# Antibody Fv variants against a bacterial DUF4404 family protein

The binder covered a largely helical surface of a bacterial DUF4404 family protein, where acidic side chains and arginines lay alongside a patch of alanine, leucine and glycine.

Target sequence: MSDDQLRQSLNELRSELERLKVEEALVRERLDALISGVETRLEKPEDTAHLQSLVQDLRQSISQFEVSHPRATGILNQIMVTLGNMGI

Starting Fv: VH: QVQLVQSGAEVKKPGASVKVSCKASGYTFALYKMHWVRQAPGQGLEWIGYIMPDYNWIYYNQKFKNRVTMTRDTSTSTAYMELSRLRSEDTAVYYCARATSDYRFNVKYLDIWGQGTTLTVSS VL: DIQMTQSPSSLSASVGDRVTITCKASQSVYDFGANRLNWYQQKPGKAPKLLIYAASTLQSGVPSRFSGSGSGTDFTLTISPVQAEDFATYYCQQLSVSSSTFGAGTKLELK

Computed backbone of the complex, before any changes:
Amino acid sequence: MSDDQLRQSLNELRSELERLKVEEALVRERLDALISGVETRLEKPEDTAHLQSLVQDLRQSISQFEVSHPRATGILNQIMVTLGNMGI
Amino acid sequence: QVQLVQSGAEVKKPGASVKVSCKASGYTFALYKMHWVRQAPGQGLEWIGYIMPDYNWIYYNQKFKNRVTMTRDTSTSTAYMELSRLRSEDTAVYYCARATSDYRFNVKYLDIWGQGTTLTVSS
Amino acid sequence: DIQMTQSPSSLSASVGDRVTITCKASQSVYDFGANRLNWYQQKPGKAPKLLIYAASTLQSGVPSRFSGSGSGTDFTLTISPVQAEDFATYYCQQLSVSSSTFGAGTKLELK
Repeated sequence: MSDDQLRQSLNELRSELERLKVEEALVRERLDALISGVETRLEKPEDTAHLQSLVQDLRQSISQFEVSHPRATGILNQIMVTLGNMGI
Repeated sequence: QVQLVQSGAEVKKPGASVKVSCKASGYTFALYKMHWVRQAPGQGLEWIGYIMPDYNWIYYNQKFKNRVTMTRDTSTSTAYMELSRLRSEDTAVYYCARATSDYRFNVKYLDIWGQGTTLTVSS
Repeated sequence: DIQMTQSPSSLSASVGDRVTITCKASQSVYDFGANRLNWYQQKPGKAPKLLIYAASTLQSGVPSRFSGSGSGTDFTLTISPVQAEDFATYYCQQLSVSSSTFGAGTKLELK
């Protein structure tokens, strides 16, 4: 259930990556790294150190891109809410 | 040009440790996972693990869990792999390899490899 | 852990032949809309070279005589026609976000 919500948010985020302009390579690489981080959480849910790092990295990226990429950061916020609802 | 340059060959005795370096150039080091793969003489490829430098995410093959440590220095764009309590079966060529992605397919692959570092463990 | 069973372990071929190498995963490598299966070529004394990723996508600069197919657990690398520079060892790899496994390799030798 929460895993399915997380997977759906990842698909939405991948769609946003495909809409990025060619010159936005650093944004694309940052968001792709976060996708990998969330996928790792799905594969290794017991890794609490990874989860703590992932949440901090999500907050930092939201702050960094909130003005320039509001759709992408909206999806990152959805991911943070879903992770919070899943707990450990 | 994207390249990975590894440290030179090592000869060690059983019980010692080795630390192999992998210096990256031509891309943004911190944003790409760095994998380590080894190959014993006449054998196939064996995955050791990876580090994601910017987020400090590290995953090891369970076979090596208590003997391997991966680190990085982002200021020098260098990844490190340390293997401790060496045995003769650790004799191998050790490769670093950058993972990159095709965002259309959401897949990763090892597109750039270092030249390899030969480790010989013998008494 | 996903085990990757590669066959055959070796084969002999002549230039011009069609060669097929198979790779079987102990569980599906299909996730997030893609098959997480790559193929590499390795020549003696050299690092591996990526040929194919996502089961069937040819890496830039790799000749079209290489092709990949399959889905889920069963994958095939095909070389047709084999050229002199293709005598090498070939590895499949599953690569997830937290782990990876290589097949044991298939050595392609000149007949």

Nothing was measured in the laboratory: all structures and outcomes were computed predictions. Numbering runs sequentially along each chain and follows no antibody scheme. Binder residues are marked heavy or light, and unmarked residues belong to the target.

Initially, the heavy chain lay over L26, E29, A33 and their neighbours, while the light chain covered R7, L10 and the stretch from E39 to K44. Each mutant was made from, and compared with, the best design up to that point, called the working design.

## Heavy W57F/Y103R and light F32Y

The predicted affinity conferred by heavy W57F/Y103R and light F32Y trailed that of the starting design, which was retained. Heavy W57 had rested on A33, G37 and H50, heavy Y103 on L17, R28 and D32, and light F32 on a patch including L10 and L42. The mutant could not be placed reliably, so the responsible replacement remained unknown.

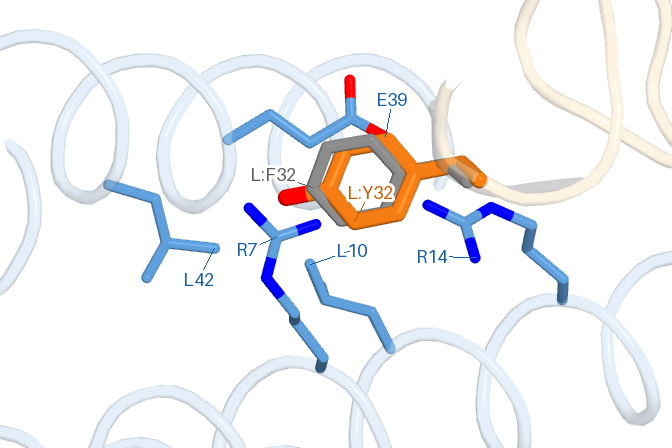
Light F32Y, laid onto the earlier pose near target R7, L10, E39 and L42, with the old side chain gray, the new one orange and target residues blue. Dashes in these pictures mark polar contacts in a single prediction; only those that persist from model to model count as bonds in the text.

## Light V97A

With light V97A in place, the binder far outperformed the working design in the prediction, and the replacement was carried forward. In CDR-L3, valine had leaned against E39, T40 and E43. Alanine still touched E39 and T40, and added backbone hydrogen bonds to T40 and E43. An unfavorable approach between light D31 and E43 also disappeared. The smaller side chain probably let the loop settle closer to the helix.

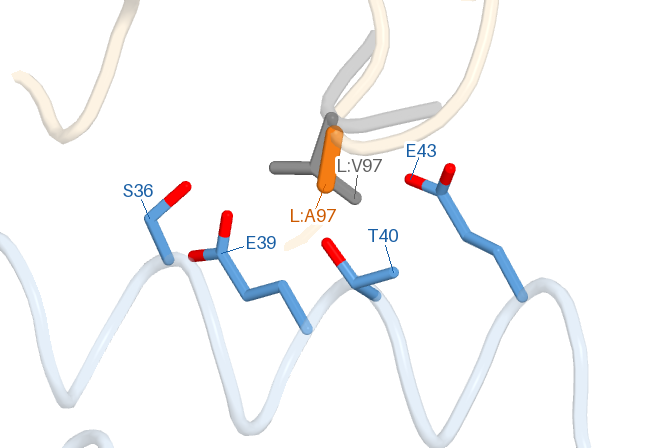
Light V97A beside target S36, E39, T40 and E43.

## Heavy Y50F/N106Y and light R36T

Carrying heavy Y50F/N106Y and light R36T, the modelled complex appeared far less stable than that of the working design. Heavy N106 had hydrogen-bonded to R14 and E39, light R36 had formed a salt bridge with E39, and heavy Y50 had only grazed T40. No dependable pose emerged, although disruption of the polar contacts around E39 was a plausible cause.

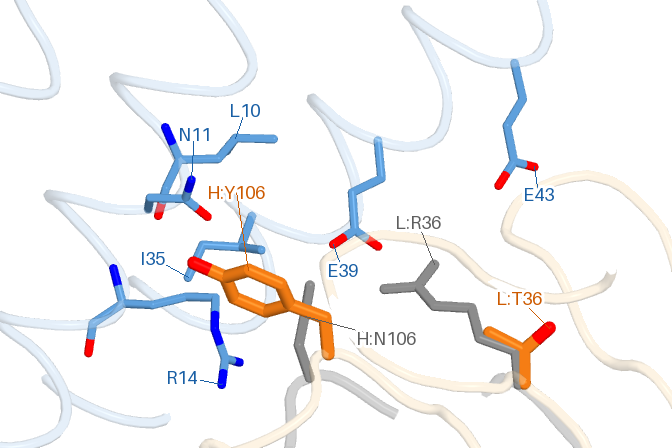
Heavy N106Y and light R36T, laid onto the earlier pose near target R14, E39 and E43.

## Heavy Y55F/S101P

The heavy Y55F/S101P change was predicted to help, and both replacements entered the working design. In CDR-H2, heavy F55 kept the tyrosine's contacts with A33 and D57, reached R30 and made a backbone hydrogen bond to S53. In CDR-H3, proline gave up the serine's hydrogen bond to D32, while heavy T28 gained one to E29. The ring may have seated better without its hydroxyl, but neither replacement was tested alone.

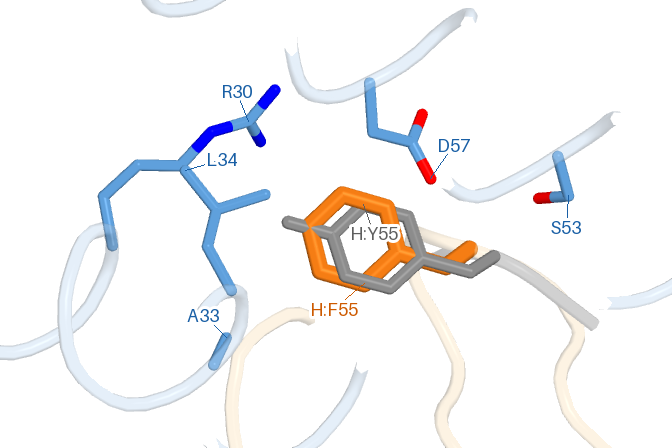
Heavy Y55F beside target R30, A33, S53 and D57.

## Heavy K108R and light F32R/A97T

The computed affinity with heavy K108R and light F32R/A97T fell far below that of the working design. Heavy R108 preserved the salt bridge to D32, and light T97 still hydrogen-bonded to T40 and E43. Light R32 paired with E39 but abandoned L10 and L42 and brought positive charge near R7, which lost its salt bridge to light D31. Trading nonpolar packing for charge probably contributed.

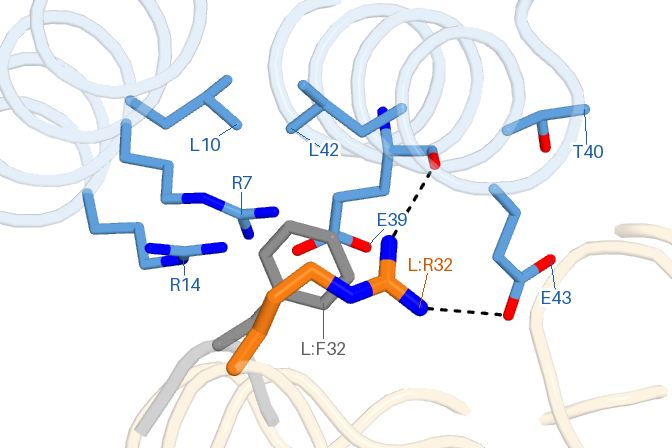
Light F32R among target R7, L10, E39 and L42.

## Light A97R

With light A97R in place, the binder was predicted to underperform the working design by a wide margin. Alanine had fitted against E39 and T40, with backbone hydrogen bonds to T40 and E43. The mutant had no trustworthy pose, but arginine was presumably too large for this close approach, despite the acidic residues nearby.

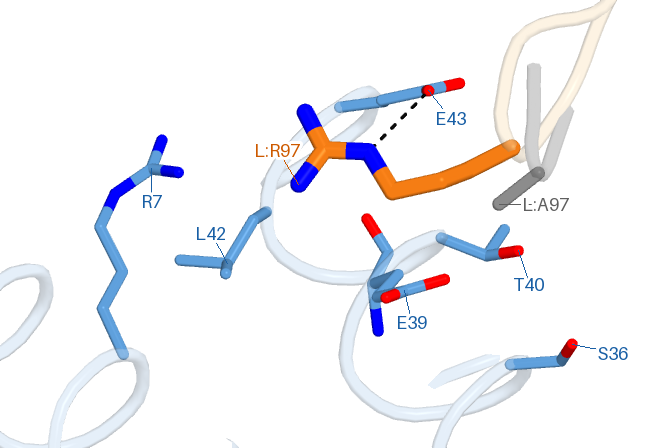
Light A97R near target E39, T40 and E43.

## Heavy P101S and light D31K/F32Y

Carrying heavy P101S and light D31K/F32Y, the predicted complex looked much less stable than that of the working design. Heavy S101 regained its hydrogen bond to D32. In CDR-L1, however, light K31 lost the aspartate's salt bridge to R7 and found no lasting partner, while light Y32 kept E39 and L42 but released R7 and L10. The weakened hold around R7 may have outweighed the restored bond.

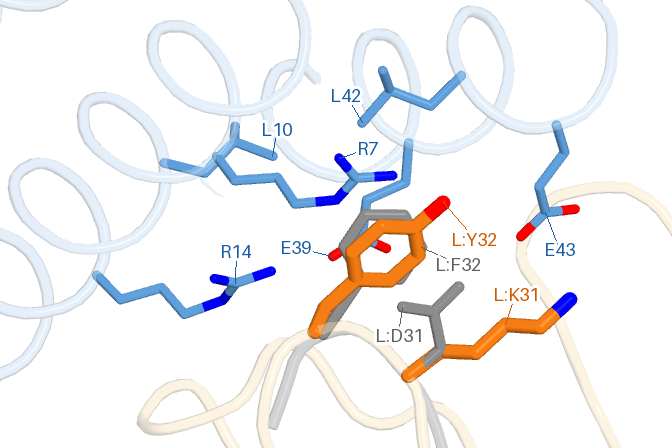
Light D31K/F32Y near target R7, L10, E39 and L42.

## Light S96H/S98E

The light S96H/S98E change seemed to hurt predicted binding greatly. These CDR-L3 serines had hydrogen-bonded to E43, and light S98 had also lain against E43 and K44. The mutant's placement was uncertain. Added bulk, together with a new negative charge beside E43, offered a likely explanation.

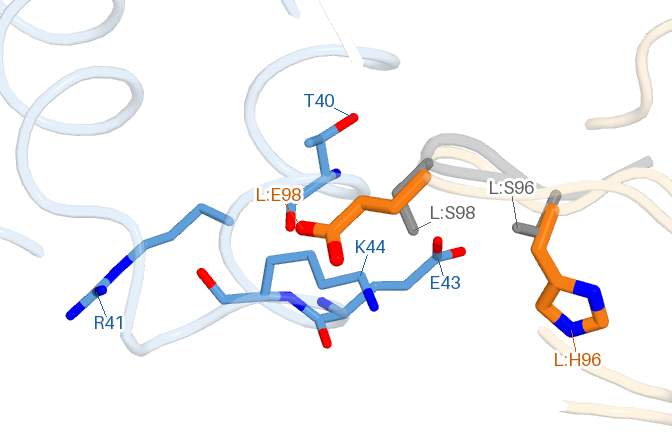
Light S96H/S98E, laid onto the earlier pose near target T40, E43 and K44.

## Light S98Y

The expected affinity conferred by light S98Y lagged far behind that of the working design. Serine had engaged E43 through backbone and side-chain hydrogen bonds. No reliable pose showed what tyrosine did instead, but its ring probably could not fit where the loop met the end of the helix.

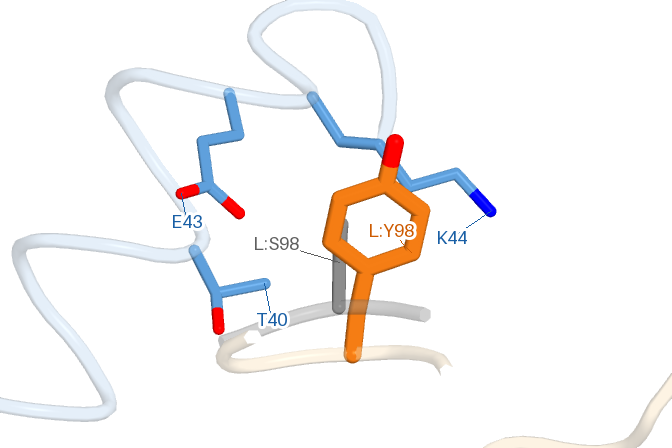
Light S98Y beside target T40, E43 and K44.

## Heavy M52L/R104E and light A97K

With heavy M52L/R104E and light A97K in place, the modelled binder performed far worse than the working design. Both heavy positions only brushed the target, before and after. Light K97 kept the backbone hydrogen bonds and formed a salt bridge with E39, but light R36 lost its own bridge to E39 and light F32 left L10. Lysine may therefore have merely displaced an existing partner.

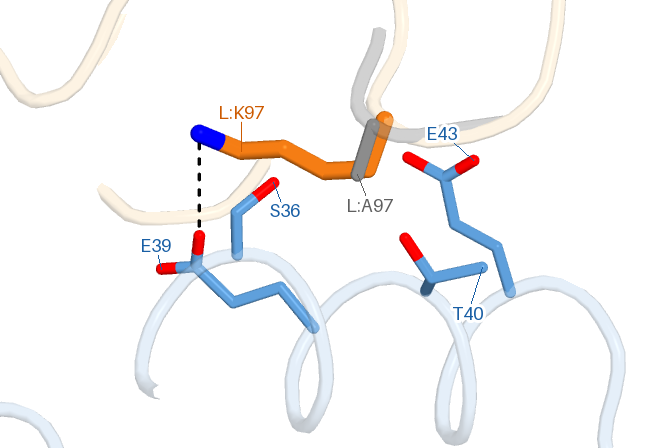
Light A97K beside target S36, E39, T40 and E43.

## Heavy K33N/D54Y/W57L

Carrying heavy K33N/D54Y/W57L, the complex was computed to be far less stable than that of the working design. Heavy K33 had hydrogen-bonded to S36, heavy D54 had paired with R30, and heavy W57 had covered A33, G37, H50 and L54. The new contacts could not be established, but removing both a charge pair and a broad aromatic surface was plausibly costly.

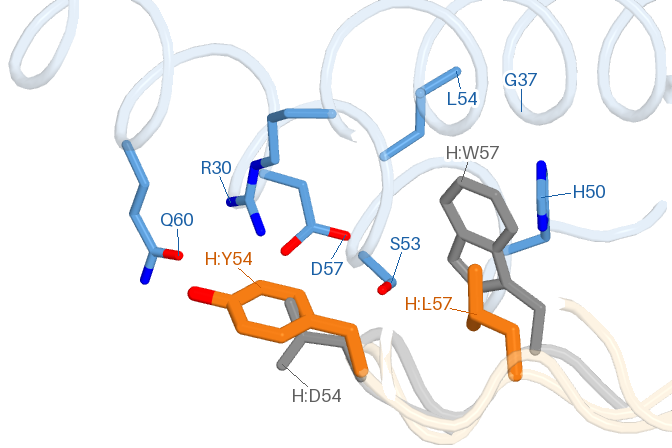
Heavy D54Y/W57L, laid onto the earlier pose near target R30, G37, H50 and L54.

## Heavy Y103R/N106S and light F32R

The heavy Y103R/N106S and light F32R replacements appeared to hurt badly in the prediction. Heavy R103 lost the tyrosine's contacts with L17 and D32 and sat against R28, while heavy S106 made only marginal contact. Light R32 again paired with E39, approached R7 and left L10 and L42. Heavy K108 switched from D32 to E39, which lost light R36. Repulsion from the target's arginines probably played a part.

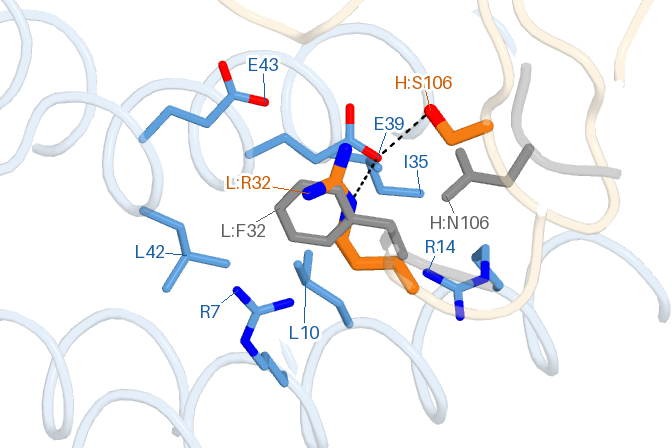
Light F32R and heavy N106S near target R7, L10, R14 and E39.

## Heavy F55L

The predicted affinity conferred by heavy F55L was lower than that of the working design. Leucine retained R30 and D57 but lost A33 and the backbone hydrogen bond to S53. Heavy T28 and heavy Y32 also let go of E29, although some contacts formed elsewhere. A flat aromatic ring apparently suited this site better than a shorter, branched side chain.

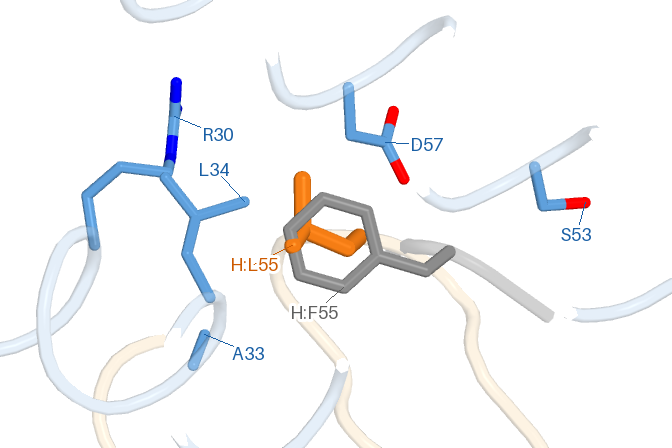
Heavy F55L beside target R30, A33, S53 and D57.

## Light S96R

With light S96R in place, the binder underperformed the working design in the model. Arginine exchanged the serine's hydrogen bond to E43 for packing and a salt bridge, so the local contacts did not explain the result. Distant contacts shifted both ways, with heavy F55 gaining L34 but losing its bond to S53, perhaps reflecting a change in how the Fv sat.

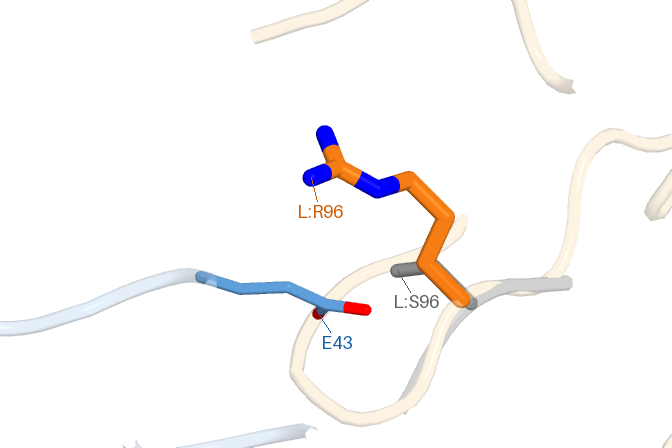
Light S96R beside target E43.

## Heavy K33F/P101S/N106S

Carrying heavy K33F/P101S/N106S, the modelled complex appeared more stable than that of the working design, and all three replacements were kept. In CDR-H1, heavy F33 traded the lysine's hydrogen bond to S36 for packing against A33 and S36. Heavy S101 recovered its bond to D32, and heavy S106 hydrogen-bonded to R14 as well as E39, where asparagine had only rested against R14.

Heavy F55 and heavy W57 reached L34 while losing their bonds to S53. A more continuous aromatic cover over A33 and L34 may have helped, but no single replacement could be credited.

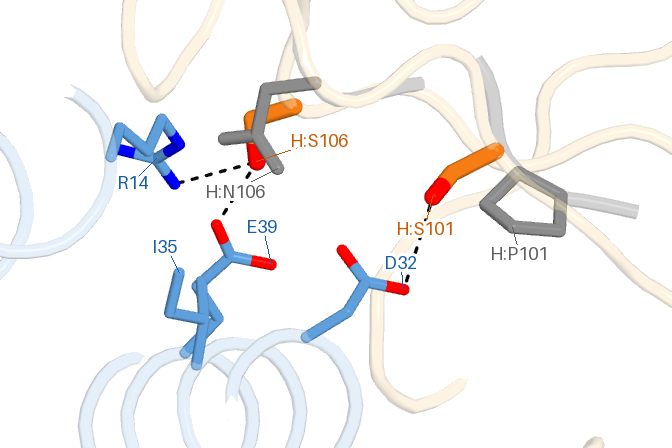
Heavy P101S/N106S near target R14, D32, I35 and E39.

## Heavy W57S/R104F

The heavy W57S/R104F change was predicted to hurt severely. Tryptophan had spanned A33, L34, G37, H50, L54 and D57, whereas serine scarcely reached A33. Heavy F104 gained contacts with R14 and E18 at a previously peripheral position. These apparently could not compensate for the lost tryptophan surface and the hydrogen bonds lost at D32 and D47.

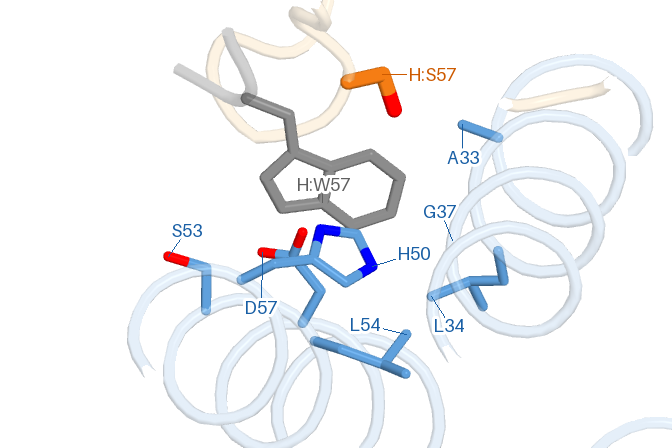
Heavy W57S among target A33, L34, G37, H50, L54 and D57.

## Heavy F55E/W57N

The computed affinity conferred by heavy F55E/W57N fell well short of that of the working design, a large loss. Both rings had lain against A33, L34 and D57. No credible pose was obtained, but polar side chains were probably poor partners for this largely nonpolar patch, and glutamate may have been repelled by D57.

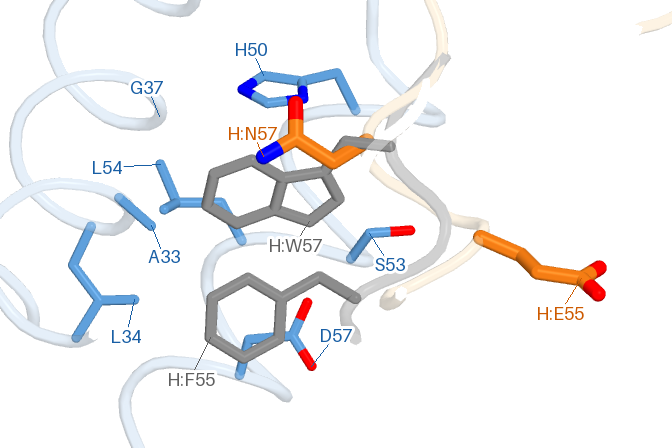
Heavy F55E/W57N, laid onto the earlier pose near target A33, L34, H50 and D57.

## Heavy L31P and light F32I/A97G

With heavy L31P and light F32I/A97G in place, the binder was predicted to fare far worse than the working design. Heavy P31 kept E29 but lost L26, and light I32 kept R7 and E39 but lost L10 and L42. Light G97 preserved the backbone hydrogen bonds without the alanine's packing. Each replacement reduced nonpolar contact, and the losses may have added up.

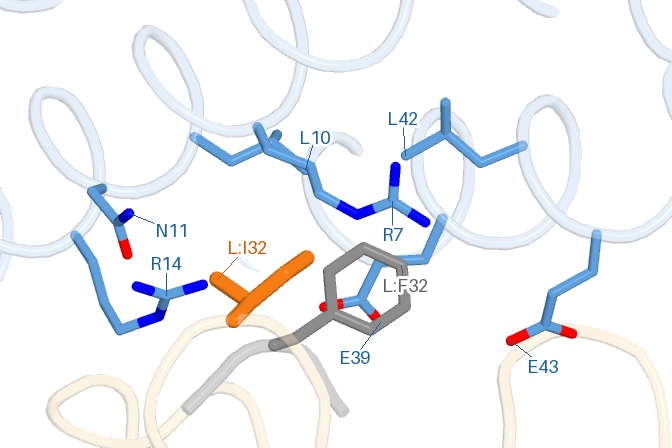
Light F32I among target R7, L10, E39 and L42.

## The final design and the target's preferences

The best design combined heavy K33F/Y55F/N106S with light V97A, heavy position 101 having returned to serine. It was predicted to bind far better than the starting Fv, and its interface was modelled with confidence.

Final Fv: VH: QVQLVQSGAEVKKPGASVKVSCKASGYTFALYFMHWVRQAPGQGLEWIGYIMPDFNWIYYNQKFKNRVTMTRDTSTSTAYMELSRLRSEDTAVYYCARATSDYRFSVKYLDIWGQGTTLTVSS VL: DIQMTQSPSSLSASVGDRVTITCKASQSVYDFGANRLNWYQQKPGKAPKLLIYAASTLQSGVPSRFSGSGSGTDFTLTISPVQAEDFATYYCQQLSASSSTFGAGTKLELK

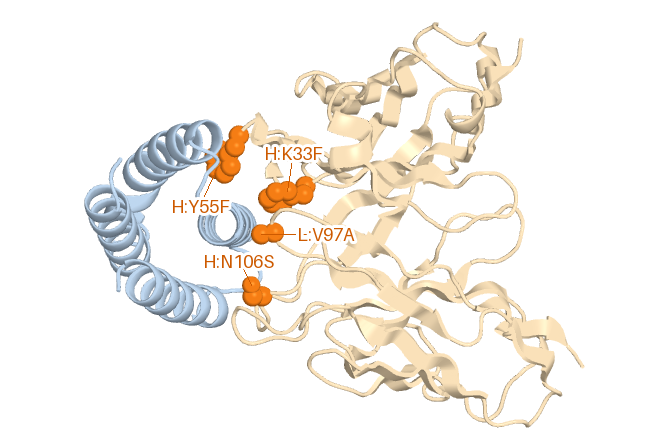
The whole final complex, with the target pale blue, the binder pale orange and side chains that differ from the start as orange spheres.

The predictions favored small CDR-L3 side chains against E39 to K44: alanine at light 97, and hydrogen-bonding serines at light 96 and 98. They also favored aromatic cover around A33 and L34, supplied by heavy F33, heavy F55 and heavy W57, and phenylalanine at light 32 against L10 and L42. Single replacements supported the preferences at light 96 to 98 and heavy 55, whereas the others were inferred from combined mutants.

Around these sites, the favored design paired light D31 with R7, heavy D54 with R30, heavy K108 with D32, and light R36 with E39 and E43. Serines at heavy 101 and 106 supplied hydrogen bonds. The predictions argued against bulk at light 96 to 98, smaller or polar substitutes for the central rings, and positive charge beside R7 or R28. A new salt bridge was not in itself a sign of a better design.